The target is a UBC core domain-containing protein.

Target sequence: MSTPARKRLMRDFKRLQQDPPAGISGAPQDNSIMLWNAVIFGPDDTPWDGGTFKLTLQFTEDYPNKPPTVRFVSRMFHPNIYADGSICLDILQNQWSPIYDVAAILTSIQVFDSFLP

Starting minibinder sequence: GDSEIEEAVKGMSPDEIVEWLDELRKAGNYDLGARVAKATAKLYGYTDRALLRSVLLVLVKANNSLIVQTAMDIIDEYQ

The two are predicted to dock like this:
Amino acid sequence: MSTPARKRLMRDFKRLQQDPPAGISGAPQDNSIMLWNAVIFGPDDTPWDGGTFKLTLQFTEDYPNKPPTVRFVSRMFHPNIYADGSICLDILQNQWSPIYDVAAILTSIQVFDSFLP
Amino acid sequence: GDSEIEEAVKGMSPDEIVEWLDELRKAGNYDLGARVAKATAKLYGYTDRALLRSVLLVLVKANNSLIVQTAMDIIDEYQ
């Protein structure tokens, strides 16, 4: 039986496939719609190994009322990524809204990371 | 098999490889796309970094579980 969170995530995935934002790619892991892999490319002028980020998104049954937990799995140094791979981004915390879908989450992360010195 | 894919890739220019991957993505042929990308990375991943980047950029246009995992594996191996 599919839950509301799982139905929403299936819609988010379909939307992401139909209208993919540039420089991001995400999909559920093989065994769970609730756990995703994603790759984000940074701006064009960076080295690919310095401008490519791998991350996971862990959703709960409270999605979309609560945001996913996002963790970076890249070993790159980044000023706003904590040692455990978590990220301090307002839409994933106090500024979350249920209207944001997975494409919006990934786009917000891409923009956030590209403005860091 | 995979040896035939490697031979095909050897016979192609970088631009032809990228175009082939892009056509496979558009066709939804994700199994062959993953195999072509891996073969390309195996042959050129340490020696032609610009090609590897172009391969990865094509892969990430497909929001597909196999392709995202393939891109992550290539990044891990050849970064």
């Amino acid at each position: 039986m599919s839950t509301p969170a799982r139905k929403r995530l299936m819609r988010d995935f379909k939307r992401l496939q139909q209208d993919p934002p540039a420089g991001i790619s995400g999909a559920p892991q093989d065994n769970s719609i609730m756990l995703w892999n994603a790759v984000i490319f940074g701006p064009d002028d960076t080295p690919w190994d310095g401008g490519t980020f791998k991350l996971t998104l862990q959703f709960t049954e409270d999605y979309p009322n609560k945001p996913p937990t996002v963790r970076f799995v890249s070993r790159m140094f980044h000023p706003n990524i904590y040692a455990d791979g978590s990220i301090c981004l307002d839409i994933l915390q106090n500024q979350w809204s249920p209207i944001y879908d997975v494409a919006a989450i990934l786009t917000s992360i891409q923009v956030f990371d590209s403005f860091l010195p | 098999g995979d040896s035939e894919i490697e031979e095909a890739v050897k016979g192609m220019s970088p631009d032809e490889i990228v175009e082939w991957l892009d056509e496979l993505r558009k066709a939804g042929n994700y199994d062959l796309g993953a195999r072509v990308a891996k073969a390309t990375a195996k042959l050129y991943g340490y020696t032609d970094r610009a090609l590897l980047r172009s391969v990865l950029l094509v892969l990430v246009k497909a929001n597909n579980s196999l392709i995202v995992q393939t891109a992550m594996d290539i990044i891990d191996e050849y970064q």

Nothing here is measured in a laboratory: the structures and every effect on binding are computed predictions.

## Design 1: Asn63 and Ile75

Should the binder edits Asn63 to Ser and Ile75 to Asn be adopted, the target is predicted to be held far more weakly. In a binder loop, Asn63 lies against target Leu16 and Gln17 and hydrogen-bonds to the Gly26 backbone. In helix 5, Ile75 covers target Val39, Trp48, Thr52 and Lys54. Serine may be too short and asparagine too polar for these roles, but the variant cannot be placed reliably. The starting design remains the reference, the best so far.

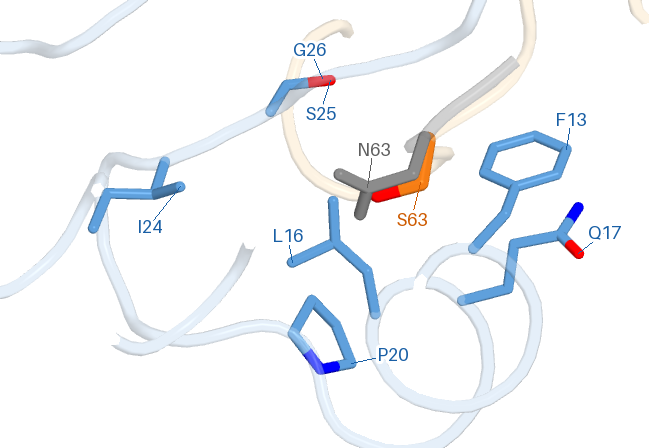
Asn63 to Ser, with the old side chain gray, the new one orange, and target residues including Leu16, Gln17 and Gly26 blue. Here and below, any dashes link polar atoms that lie close in one sampled model; some don't hold up in repeat predictions, and the text doesn't count them.

## Design 2: Leu56, Lys61 and Met72

Leu56 to Pro, Lys61 to Glu and Met72 to Leu are evaluated together, and the computed call on binding is strongly unfavorable. Leu56 normally rests on target Phe41 and Trp48, Lys61 grazes Pro20, and Met72 meets Asn37 and Lys54. No dependable complex emerges. Proline, which cannot donate a backbone hydrogen bond within helix 4, is a plausible culprit.

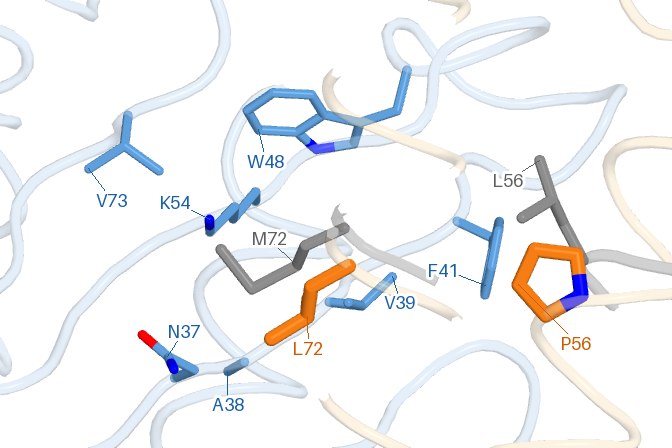
Leu56 to Pro and Met72 to Leu, with target Asn37, Phe41, Trp48 and Lys54.

## Design 3: Asn63, Asn64 and Val68

The predicted affinity class for Asn63 to Arg, Asn64 to Arg and Val68 to Ile is severely compromised. In the reference, Asn63 bonds to the target, Asn64 brushes target Ala27, and Val68 fits against target Ser25, Gly26 and Asn37. The larger side chains may crowd this patch, although their placement is uncertain.

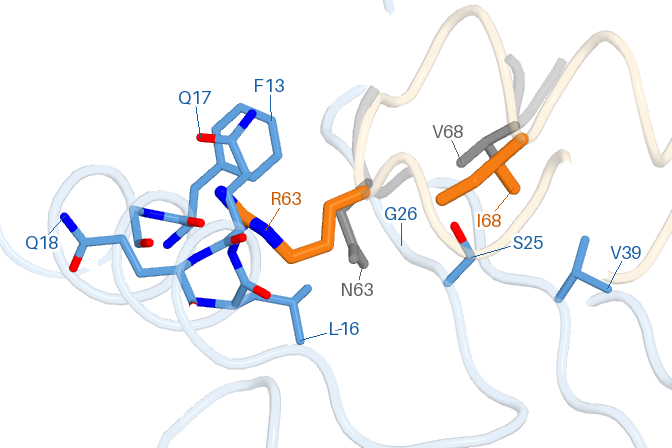
Asn63 to Arg and Val68 to Ile, overlaid on the reference pose, with target Leu16, Gln17, Ser25 and Gly26.

## Design 4: Leu56 and Met72

In the presence of Leu56 to Thr and Met72 to Leu, modelled binding appears greatly diminished. Threonine offers target Phe41 and Trp48 less nonpolar surface, while branched leucine may fit target Asn37 and Lys54 less well than methionine. The new contacts are unresolved. Met72 to Leu also occurs in design 2, so the proline there need not be the whole explanation.

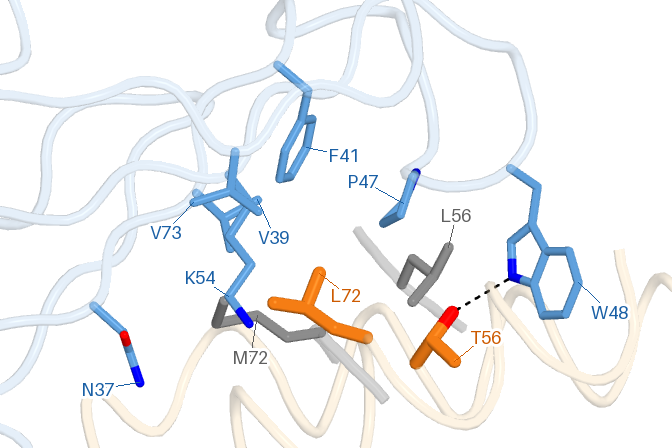
Leu56 to Thr and Met72 to Leu, with target Asn37, Phe41, Trp48 and Lys54.

## Design 5: Leu52 and Lys61

For the variant with Leu52 to Tyr and Lys61 to Glu, the predicted verdict is a roughly equivalent binder. Position 52 loses its contact with target Trp48, and position 61 its faint touch on Pro20. Binder Leu56 and Gln79 also leave Trp48, suggesting that some packing around this ring is dispensable. The starting design is still the reference.

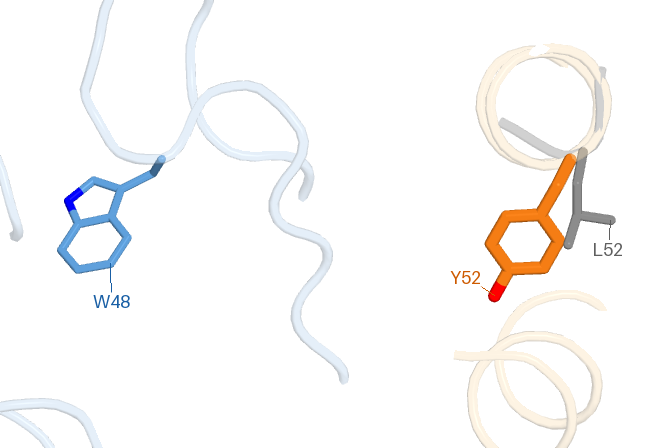
Leu52 to Tyr, with target Trp48.

## Design 6: Arg53, Tyr78 and Gln79

Should Arg53 to Ile, Tyr78 to Phe and Gln79 to Trp be adopted, a weaker hold on the target is expected. All three original residues touch target Trp48, Tyr78 only lightly, and Gln79 hydrogen-bonds to the target's Asp49 backbone. Their polar groups may suit this edge of the site, but no trustworthy structure is available to check.

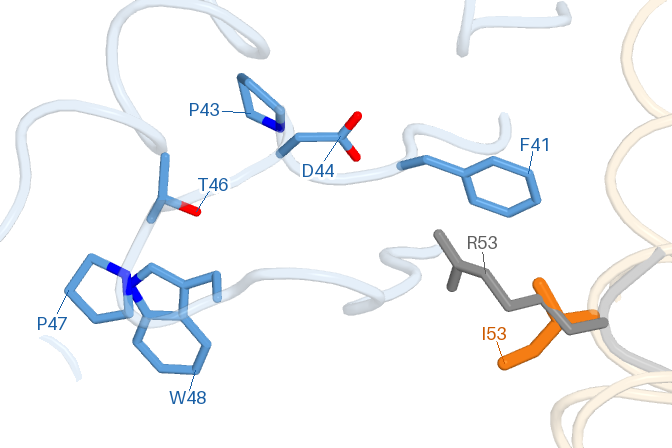
Arg53 to Ile, with target Phe41, Pro47 and Trp48.

## Design 7: Lys61 and Tyr78

Lys61 to Leu and Tyr78 to Ala are assessed for binding, and the computed call is unfavorable. Lys61 only skims target Pro20, as Tyr78 does Trp48, and the variant's position is uncertain. Such faint contacts do not explain the loss.

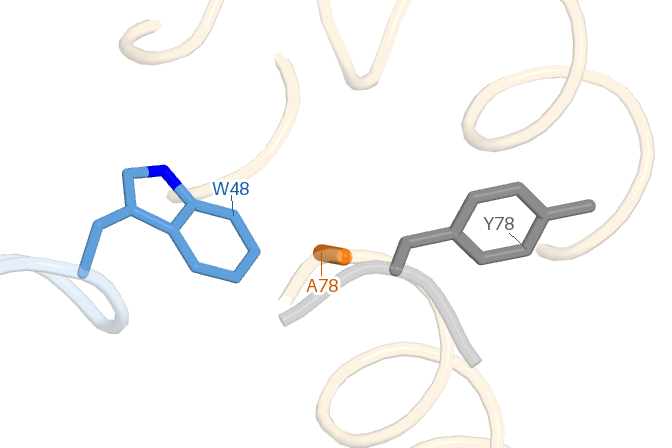
Tyr78 to Ala, with target Trp48.

## Design 8: Asn29 and Val60

With Asn29 to Asp and Val60 to Ile, predicted affinity is classed as improved. Binder position 29 makes no lasting target contact in either form. Val60 lies on target Ser25, Val39 and Phe41, whereas Ile60 lies on Gly23, Ser25 and Phe41 and keeps the backbone hydrogen bond to Ser25. The extra carbon plausibly fills this surface better, though neither edit is tested alone. Both pass into the new reference.

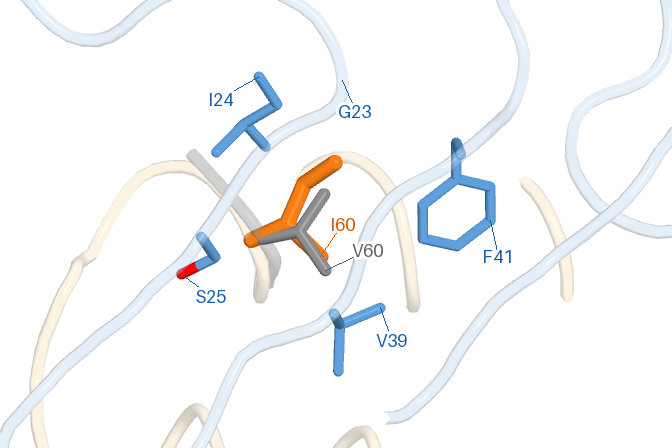
Val60 to Ile, with target Gly23, Ser25, Val39 and Phe41.

## Design 9: Ile60 and Asp76

With Ile60 to Pro and Asp76 to Asn present, computed binding appears sharply diminished. Proline may distort the end of helix 4, where Ile60 bonds to target Ser25. Asparagine lacks the charge that gives Asp76 its salt bridge with target Lys54. Either could explain why no reliable complex is found.

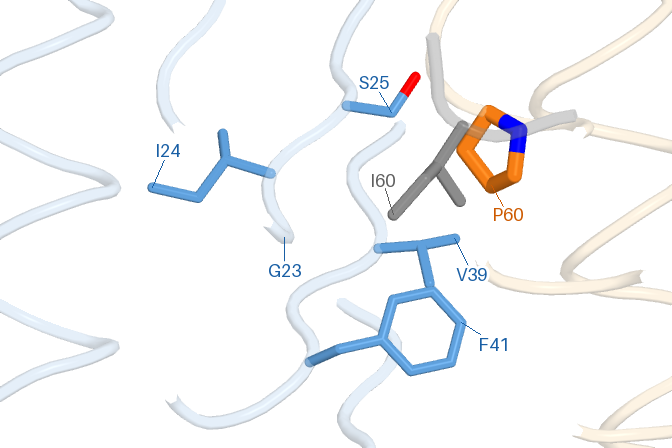
Ile60 to Pro, with target Gly23, Ser25 and Phe41.

## Design 10: Asn63, Met72 and Gln79

The variant carrying Asn63 to Tyr, Met72 to Gln and Gln79 to Trp is predicted to be a greatly impaired binder. In the reference, Asn63 hydrogen-bonds to target Gln17, Ser25 and Gly26, a network that a bulky ring may disrupt. Met72's packing against target Asn37, Val39 and Lys54 may also suffer, as may Gln79's against Trp48. The new contacts cannot be assigned.

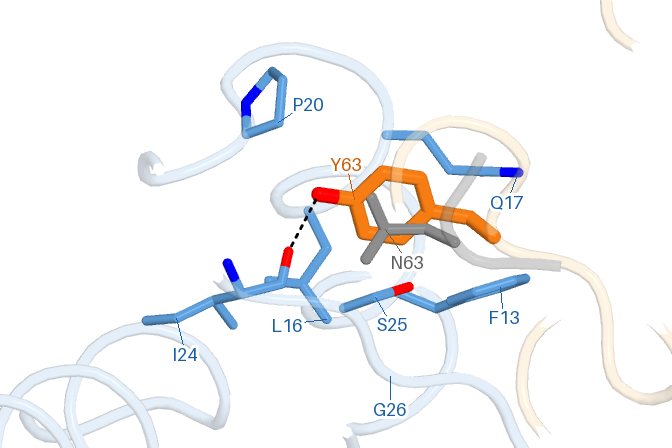
Asn63 to Tyr, with target Leu16, Gln17, Ser25 and Gly26.

## Design 11: Leu59, Asn63 and Tyr78

Should Leu59 to Phe, Asn63 to Lys and Tyr78 to Phe be adopted, the predicted grip on the target is far weaker. Leu59 has no persistent target contact, while Tyr78 rests on target Trp48. The variant has no convincing placement, but loss of Asn63's compact, hydrogen-bonding amide is a possible cause shared with designs 1, 3 and 10.

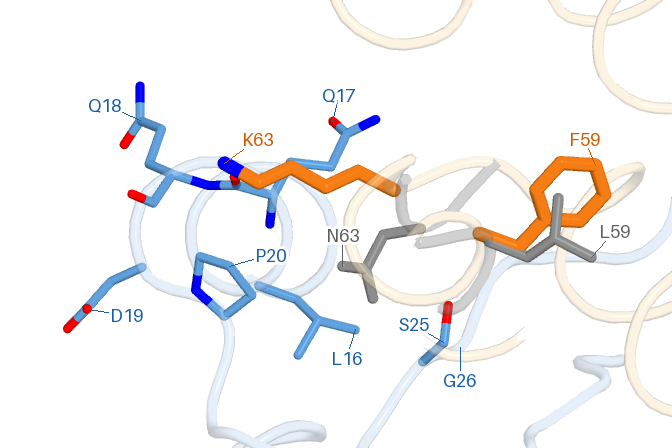
Asn63 to Lys and Leu59 to Phe, overlaid on the reference pose, with target Leu16, Gln17, Ser25 and Gly26.

## Design 12: Leu52, Leu56 and Ala62

Leu52 to Met, Leu56 to Met and Ala62 to Ile are evaluated together, and the computed call on binding is favorable. As the leucines did, both methionines touch target Trp48, and Met56 also touches Phe41. Ile62 grazes target Ser25, where alanine had no consistent contact. Binder Ile60 gains packing on target Ile24, and binder Asn63 gains packing on Ser25 and a bond to the Leu16 backbone, although both lose backbone bonds to Ser25. Flexible methionines may let the binder settle differently, but the credit cannot be divided. This design becomes the reference.

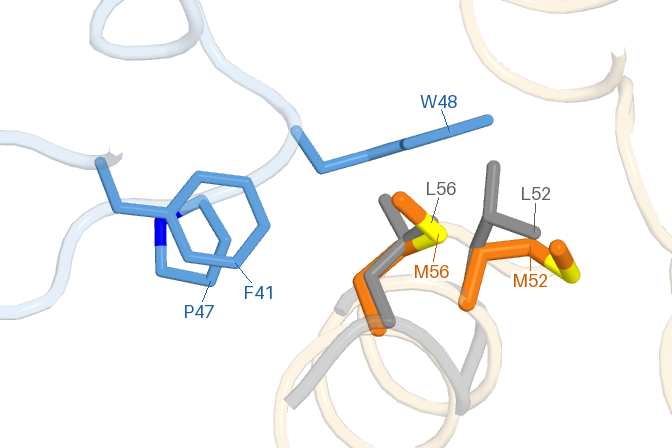
Leu52 to Met and Leu56 to Met, with target Phe41, Pro47 and Trp48.

## Design 13: Arg53 and Ile62

The expected affinity class for Arg53 to Leu and Ile62 to Met is severely compromised. In the reference, Arg53 leans on target Pro47 and Ile62 brushes Ser25, but the variant's contacts are unresolved. As in design 6, a shorter nonpolar residue may substitute poorly for arginine, though the loop edit could also contribute.

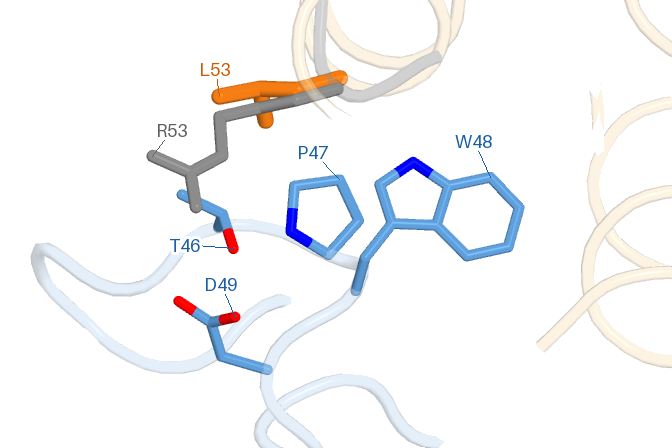
Arg53 to Leu, with target Pro47, Trp48 and Asp49.

## Design 14: Asp76 and Tyr78

In the presence of Asp76 to Leu and Tyr78 to Val, modelled binding appears greatly diminished. The edits remove the charge paired with target Lys54 and the ring resting on target Trp48, and no clear bound arrangement results. Together with design 9, this suggests that the salt bridge matters.

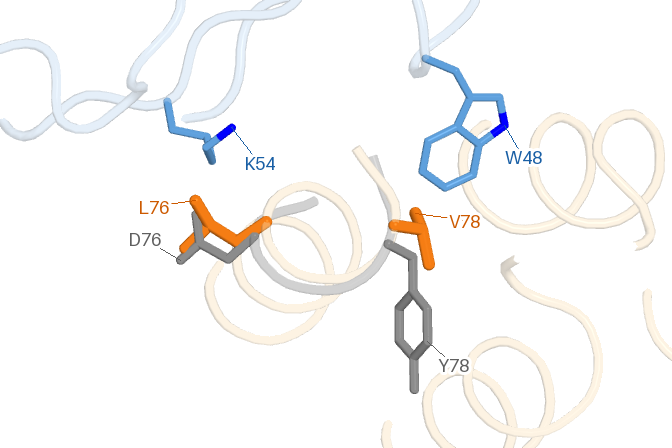
Asp76 to Leu and Tyr78 to Val, with target Trp48 and Lys54.

## Design 15: Leu57 and Ala71

For the variant with Leu57 to Glu and Ala71 to Leu, the predicted verdict is an improved binder. Glu57 keeps leucine's contact with target Pro47. Ala71 scarcely reaches target Val39, whereas Leu71 sits against it, plausibly burying more nonpolar surface. Binder Ile62 gains a backbone bond to target Ser25 as Asn63 stops packing there, and binder Ser65 switches its hydrogen bond from the target's Pro28 backbone to Asp30. Neither edit is isolated, and both enter the reference.

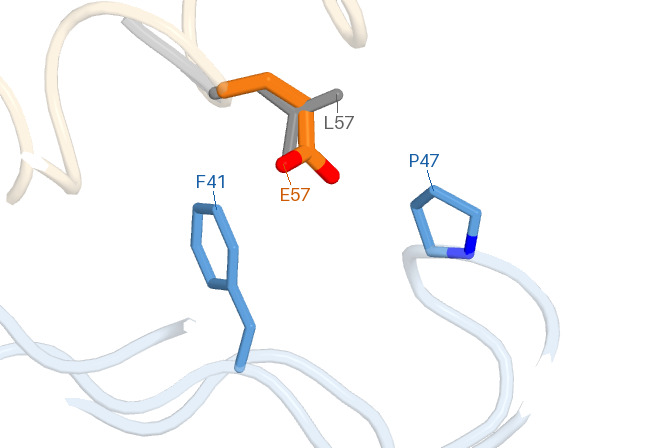
Leu57 to Glu, with target Phe41 and Pro47.

## Design 16: Leu59, Ile60 and Ile75

Should Leu59 to Asp, Ile60 to Met and Ile75 to Trp be adopted, the target is expected to be held far more weakly. In the reference, Leu59 skims target Ser25, Ile60 spans target Gly23, Ile24, Ser25, Val39 and Phe41, and Ile75 meets target Val39, Thr52 and Lys54. The new charge, the lost branching or the bulky ring could each disturb this fit, and without a dependable structure the cause stays open. The reference is unchanged.

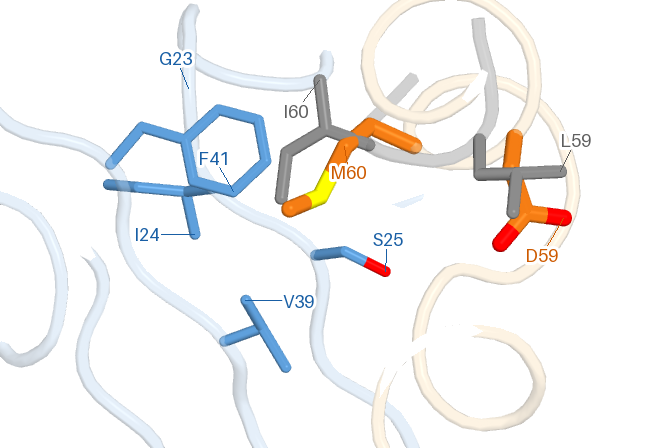
Ile60 to Met and Leu59 to Asp, overlaid on the reference pose, with target Gly23, Ser25, Val39 and Phe41.

## What the target wants

The best overall is design 15, predicted to bind far better than the start. It carries Asn29 to Asp, Leu52 to Met, Leu56 to Met, Leu57 to Glu, Val60 to Ile, Ala62 to Ile and Ala71 to Leu.

Final sequence: GDSEIEEAVKGMSPDEIVEWLDELRKAGDYDLGARVAKATAKLYGYTDRALMRSVMEVLIKINNSLIVQTLMDIIDEYQ

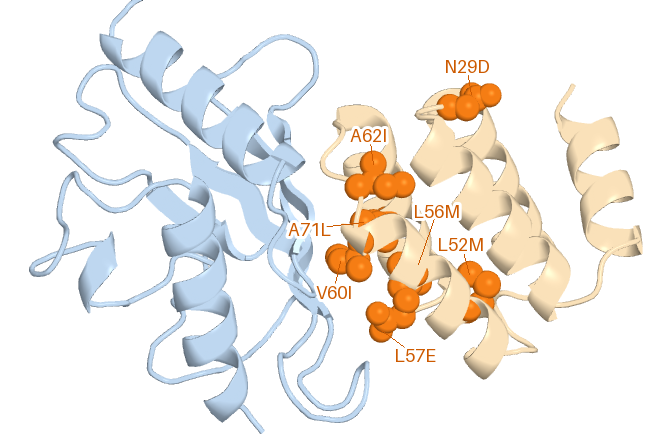
The final complex, with the target pale blue, the binder pale orange, and side chains that differ from the start as orange spheres.

The predictions favor medium-sized nonpolar side chains over the target's strands. Binder Met56 covers target Phe41 and the nearby loop residue Trp48. Binder Ile60, Leu71 and Ile75 surround target Val39, while binder Val68 and Met72 meet target Asn37.

They also favor keeping the polar partners around this core: binder Asn63 with target Leu16, Gln17 and Gly26, the Ile62 backbone with target Ser25, Ser65 with target Asp30, Gln69 with target Asn37, and acidic Asp76 with target Lys54.

They disfavor designs that put proline in helix 4, replace Asn63 or Met72, neutralize Asp76, make position 53 nonpolar, or give position 75 a polar or very bulky side chain. Because every design combines edits, each of these preferences remains an inference.